Client: The target is an S1 motif domain-containing protein from Thermosediminibacteraceae: MDELYSGLNRIRGRIIEVTERDVKIEFKGRMGMLRVPLRMLISDRHPSEGDEVELMMSYVTLINDGRS

My starting antibody Fv is: VH: QVQLQQPGADLVRPGVSVKLSCKASGYNFEIYLMNWVKQRPGQGLEWIGMILPVLDATRLSQKFKDKATLTVDKSSSTAYMQLSSPTSEDSAVYYCARLEIRTFALDYWGQGTLVTVSA VL: DIVLTQSPASLTVSLGQRATISCRASKSVYDTGYNFLEWYQQKPGQPPKLLIYRGSSLQSGIPARFSGSGSRTDFTLTINPVEADDVATYYCQQSDWMPMTFGGGTKLEIK

Predicted structure:
């Protein structure tokens, strides 16, 4: 739906490591790093260090179980 | 109430490209990977590839990289797969299927389109 | 590419009995804390229907007589008790390694 889609932002990162199973992506500022499995990388070519990538991200929330 | 609608059949002459459609409803089309799967008569299932509509990003099985082209029309929530230069080897049922983001499972499937490539 | 070997290729059981179908992967499909192994049911003229995801989790709307077990390379689908509606071909599928691949299928029949 449009409301959920409007809350998603494109965030650019750079691949800094490629392994047999995953890639490590570095983002600017306090966004940090993310290691994701290769199955989540949507590309017809094999990733290399230095490749630019993007992902869609929204808000981060705590899961409420009585402890935050 | 997720639905993936595909035409039931398509008769195709050899060498004449065909474009198969998959119309999605009941969910946010743009943020789920749409997959395509081939099933020849008497054979199992083969994954062709997938497309993420919001980023227009695709991934194809190496076997199909020169055979299939995946596209979407976001305004109509429709995914397409074009088969180039069809031969009798391409005669099969072609399914579209949604990848559930949280589980990485194909949770909803279209009814399939039977493609018959005439000899 | 990951090869999924299903056994047996066909299986005949009596109504009310237990059916057991095996899927063996040529490489572990365990990653990020989950087994990425799915089971589907396909009846003639119909698309596959998801039964089990992540090796052992039951899909919403699927009867509890279907269960999945196993880990990494060895997986089992169990149907207990088998009902007449279960006559179908069953496929395993892995979603860990790209390209995603399917097993060869197991036909279940009732005698």

How does it sit?

Consultant: The heavy chain (HC) covers target I42, M56 and M40 and hydrogen-bonds along the stretch from target L38 to D44. The light chain (LC) surrounds target R21 and R39, with LC D31 and D96 supplying negative charge. Numbering is sequential along each chain. All structures and binding changes here are a model's predictions, not measurements.

Client: What happens with HC E30L, HC R59F and LC S95M?

Consultant: Predicted affinity is far lower. HC E30 originally rests against target Y5, HC R59 hydrogen-bonds to the backbone of target L38 and L41, and LC S95 grazes target R39. Phenylalanine cannot replace those hydrogen bonds, but without a reliable structure the cause stays open.

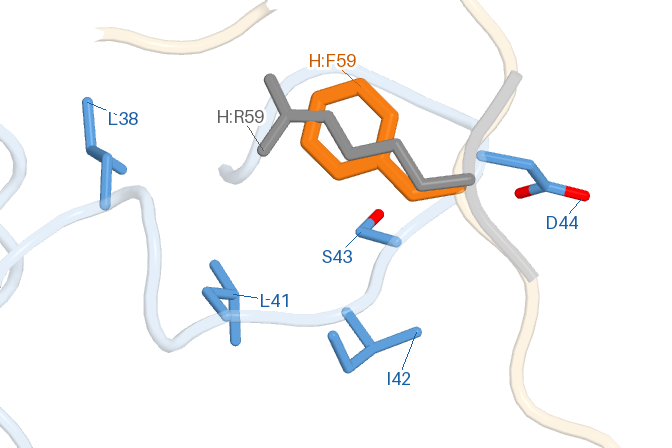
HC R59F near target L38 and L41 through D44, with the old side chain gray, the new one orange and target residues blue. The close-ups each come from a single predicted structure, whose polar contacts are dashed; the text goes by what most predictions agree on, which may be fewer bonds.

Client: And HC T58S, HC F104W and LC F36Y?

Consultant: Predicted affinity is about level. LC Y36 adds a hydrogen bond to target R39, while HC W104 keeps the packing against target R39 and M40. Hydrogen bonds disappear from HC position 58 to target D44, HC R59 to target L38, and LC T32 to target R39, so gains and losses may cancel.

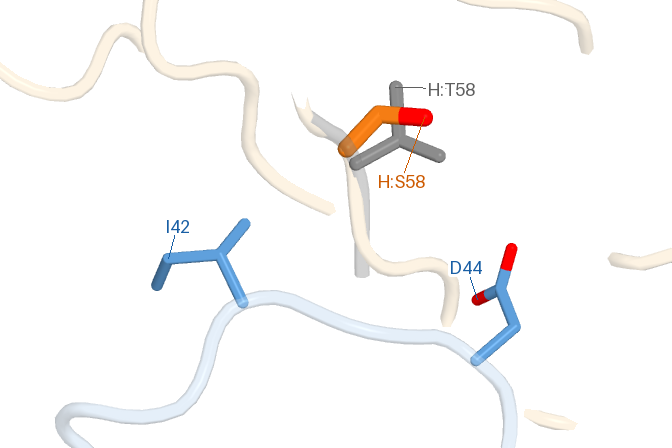
HC T58S beside target I42 and D44.

Client: What about HC L33F with LC T32I and F36P?

Consultant: That is a large predicted loss. The original residues contact target I42 from the HC and target R39 from the LC; their replacements cannot be placed confidently. Crowding or a proline-distorted loop could be responsible.

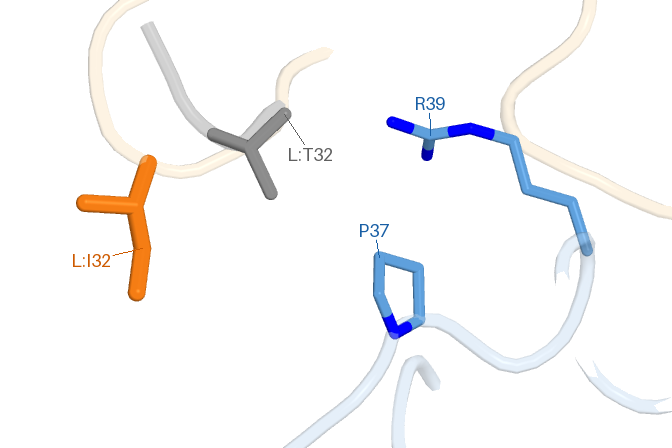
LC T32I near target P37 and R39.

Client: LC S28T and T32V?

Consultant: The calculation is essentially indifferent, so the start remains the reference. LC position 28 still just brushes target R21. Valine gives up LC T32's hydrogen bond to target R39, suggesting that bond is dispensable.

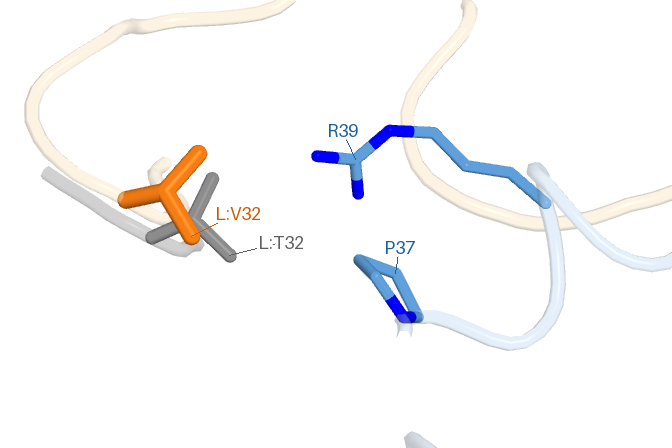
LC T32V with target P37 and R39.

Client: HC L55F and D56N, plus LC F36Y?

Consultant: These are expected to enhance affinity, and this design becomes the reference. In CDR-H2, HC F55 keeps leucine's contacts with target R10, E54 and M56 and also reaches target L55. LC Y36 hydrogen-bonds to target R39 as LC T32 lets go, while HC N56 makes no lasting contact. The broader ring and added hydroxyl plausibly help, though neither is tested alone.

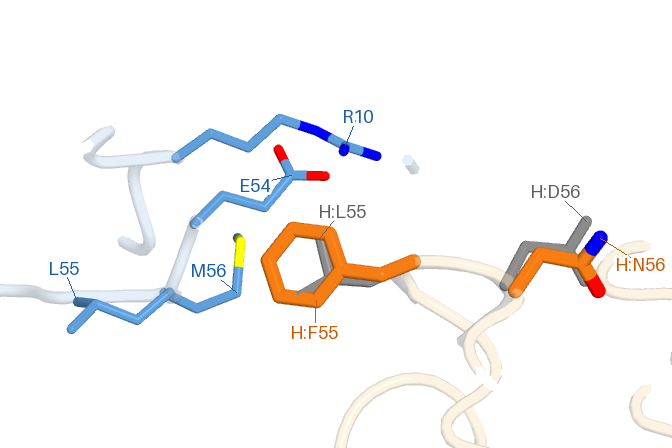
HC L55F and D56N near target R10, E54, L55 and M56.

Client: From there, LC Y36T and D96Q?

Consultant: Predicted affinity is lower. Threonine loses tyrosine's packing and hydrogen bond with target R39, and glutamine loses the salt bridges to target R21 and R39. LC D31 also releases target R39, which probably leaves that arginine poorly held.

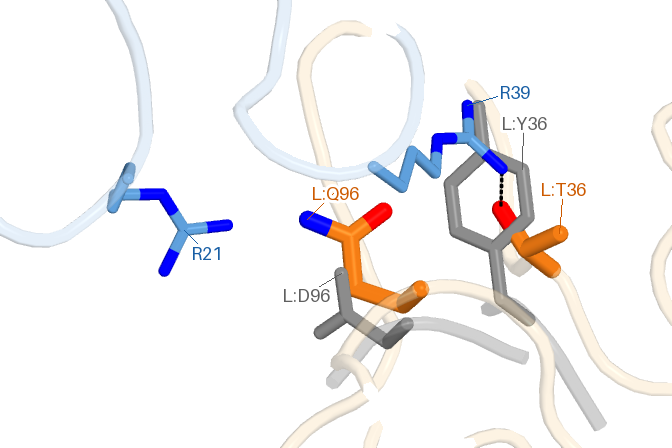
LC D96Q and Y36T beside target R21 and R39.

Client: What does LC D96E do alone?

Consultant: It is expected to reduce affinity. The salt bridges to target R21 and R39 survive, but LC D31 stops packing against those arginines. The longer side chain may disturb the local fit despite its matching charge.

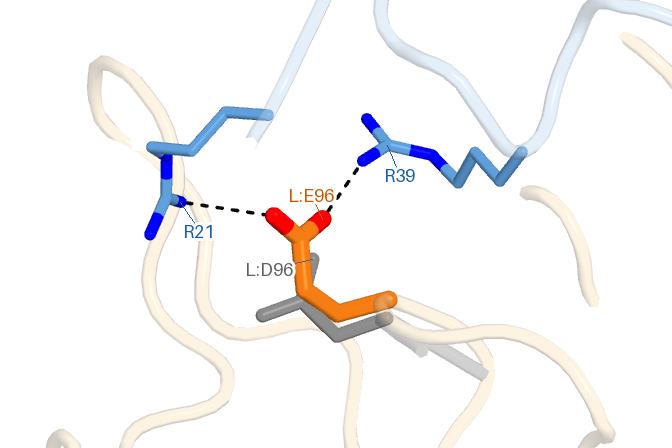
LC D96E with target R21 and R39.

Client: HC L33P with LC V29I and W97M?

Consultant: Predicted affinity hardly moves. HC P33 still meets target I42, now joined by HC M50, and LC position 29 stays off the interface. LC M97 only skims target R21, where tryptophan packs, and LC Y30 and D31 lose their hold there too. The contacts don't clearly explain why this costs so little.

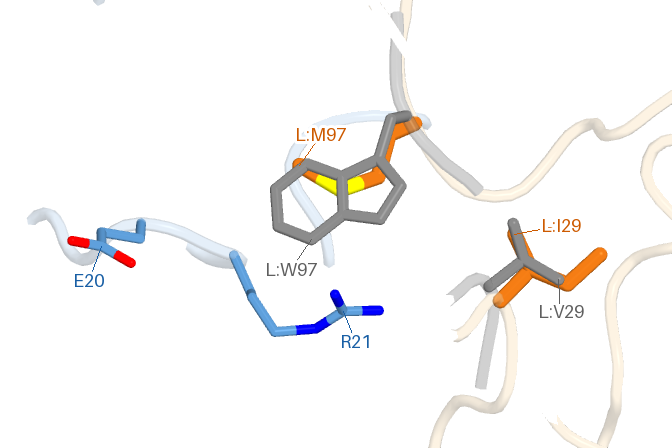
LC W97M and V29I near target E20 and R21.

Client: HC F104Y?

Consultant: No appreciable change is predicted. Either ring lies against target R39 and M40 from CDR-H3, and the hydroxyl finds no target partner.

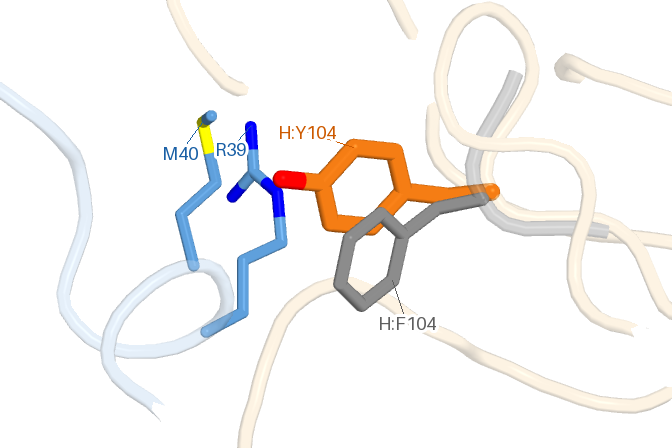
HC F104Y beside target R39 and M40.

Client: HC F55I, HC R59S and LC D31N?

Consultant: The calculation strongly disfavors them, and yields no trustworthy binding geometry. They remove the HC ring against target M56, the HC arginine bonding to the target backbone, and the LC charge pairing with target R21 and R39. Any of these could matter.

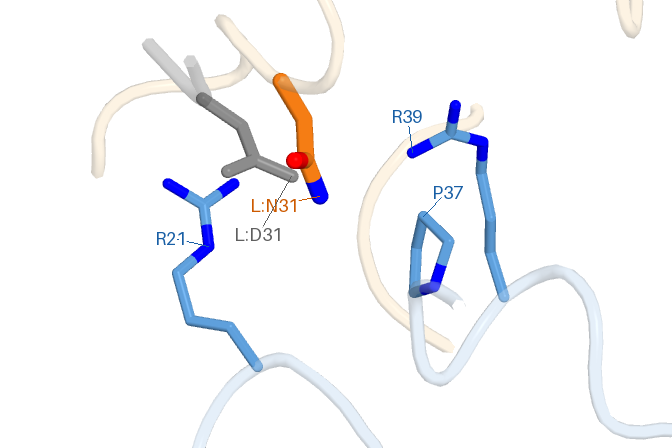
LC D31N near target R21, P37 and R39.

Client: HC V54Q and F104D?

Consultant: They are expected to reduce affinity sharply. In the reference, HC V54 contacts target R10 and M56, and HC F104 covers target R39 and M40. The new arrangement is uncertain, but polar replacements probably suit those methionines poorly.

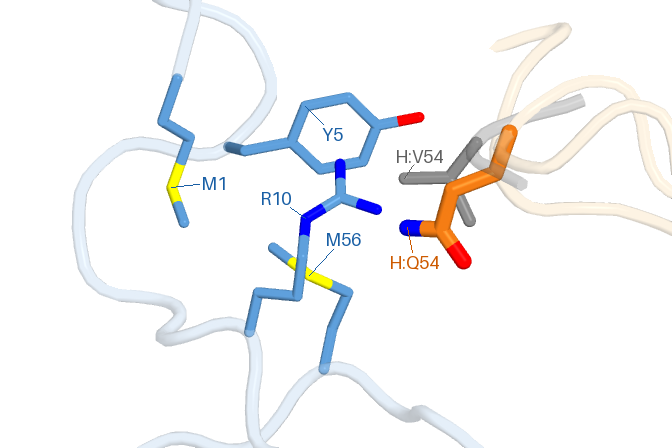
HC V54Q with target M1, Y5, R10 and M56.

Client: LC D96S?

Consultant: This is a predicted gain, and becomes the reference. The CDR-L3 residue trades salt bridges with target R21 and R39 for backbone and side-chain hydrogen bonds to R21. Elsewhere, LC K27 pairs with target E20, LC T32 meets target P37, and HC T58 bonds backbone to backbone with target S43. Given glutamate's result, I infer that small size matters more than charge here.

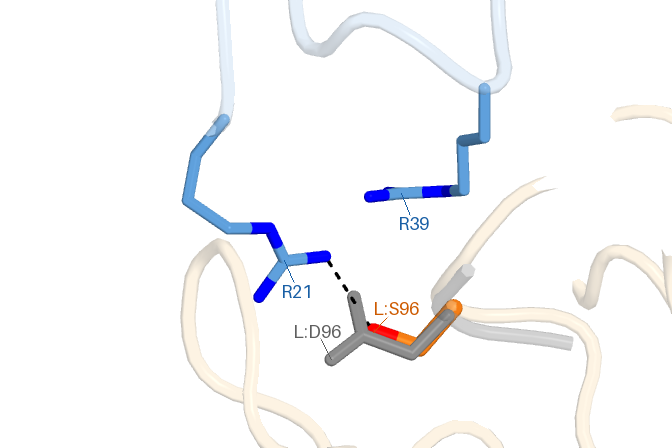
LC D96S beside target R21 and R39.

Client: HC Y32T and LC Y30L?

Consultant: Predicted affinity is higher, so both join the reference. HC position 32 has no stable target contact either way, and LC position 30 keeps its backbone hydrogen bond to target R21. HC I101 newly packs against target M40, so the benefit may be indirect, and cannot be assigned to either change.

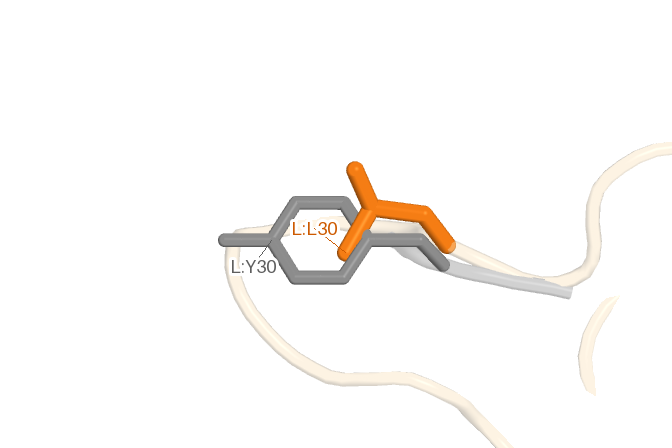
LC Y30L, with no target residue close enough to be drawn.

Client: HC I31V?

Consultant: It is about neutral in the calculation, so isoleucine stays. The shorter valine largely withdraws from target L8, perhaps offset by HC V54 meeting target M56 and HC R59 bonding to the backbone of target S43.

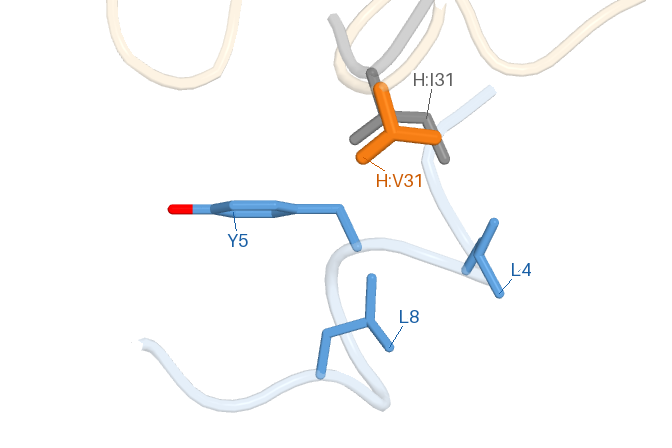
HC I31V near target L4, Y5 and L8.

Client: LC K27H, S95W and S96E?

Consultant: Together they bring a large predicted loss. LC W95 packs against target R39 and LC E96 pairs with target R21 and R39, but the salt bridges from LC K27 to target E20 and LC D31 to target R21 vanish. HC I101 also leaves target M40. Added bulk in CDR-L3 may displace more useful contacts.

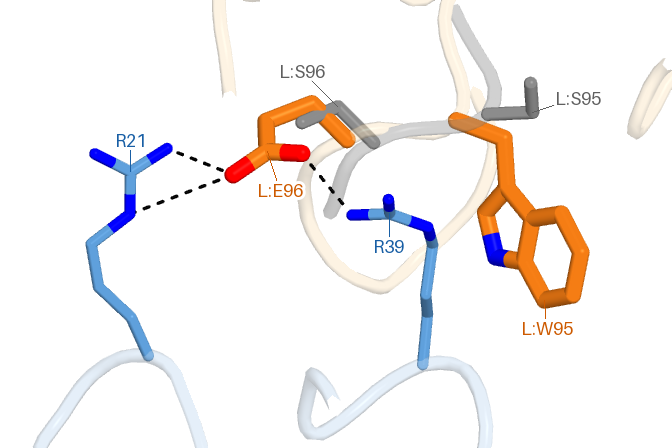
LC S96E and S95W beside target R21 and R39.

Client: LC S95F alone?

Consultant: It is disfavored by the calculation. The ring presses against target R39, which serine hardly reaches, but HC I101 separates from target M40, LC K27 from target E20, and LC T32 from target P37. This position seems to need a small residue.

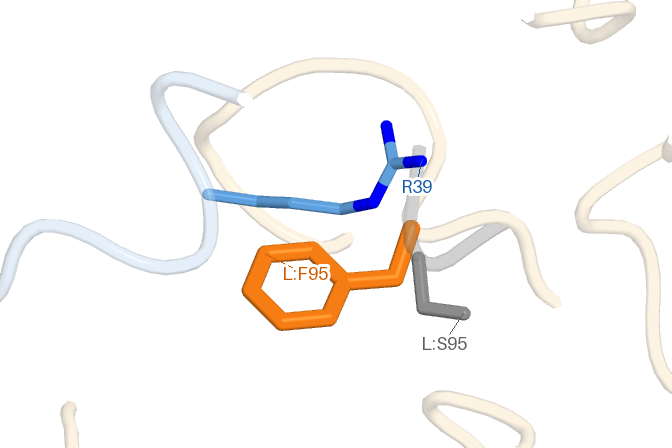
LC S95F beside target R39.

Client: Which design comes out best overall?

Consultant: The one carrying HC Y32T, L55F and D56N with LC Y30L, F36Y and D96S: VH: QVQLQQPGADLVRPGVSVKLSCKASGYNFEITLMNWVKQRPGQGLEWIGMILPVFNATRLSQKFKDKATLTVDKSSSTAYMQLSSPTSEDSAVYYCARLEIRTFALDYWGQGTLVTVSA VL: DIVLTQSPASLTVSLGQRATISCRASKSVLDTGYNYLEWYQQKPGQPPKLLIYRGSSLQSGIPARFSGSGSRTDFTLTINPVEADDVATYYCQQSSWMPMTFGGGTKLEIK

Its predicted affinity is far higher than the start's, with moderate confidence in the modelled interface.

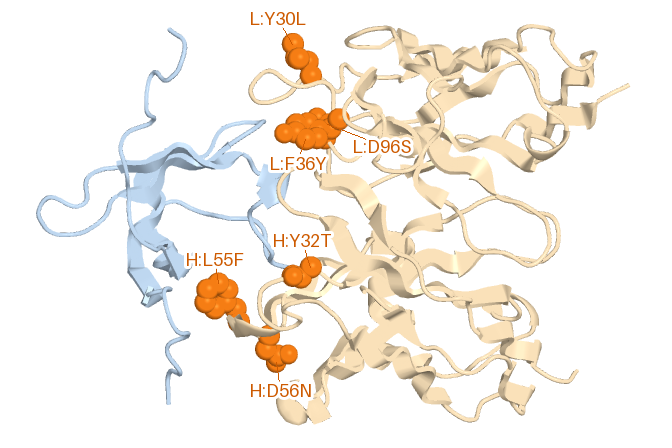
The final complex, with the target pale blue, the binder pale orange and side chains differing from the start as orange spheres.

Client: So what does this target want from a binder?

Consultant: Around target R21 and R39, the predictions favor an acidic LC D31, an aromatic, hydrogen-bonding LC Y36, and small serines at LC 95 and 96, with LC K27 pairing with target E20 nearby. Of the retained changes, only LC D96S shows its predicted benefit in isolation.

On the HC, they favor hydrophobic cover: F55 against target L55 and M56, L33, M50 and L52 around target I42, and I101 plus an aromatic residue at 104 over target M40. HC T58 and L60 add hydrogen bonds along target S43 and D44.

They argue against bulk at LC 95 and longer side chains at LC 96, even when these make contacts of their own. Less certainly, since the evidence comes from combined changes, they discourage removing the rings at LC 36 and HC 104 or the charges of LC D31 and HC R59.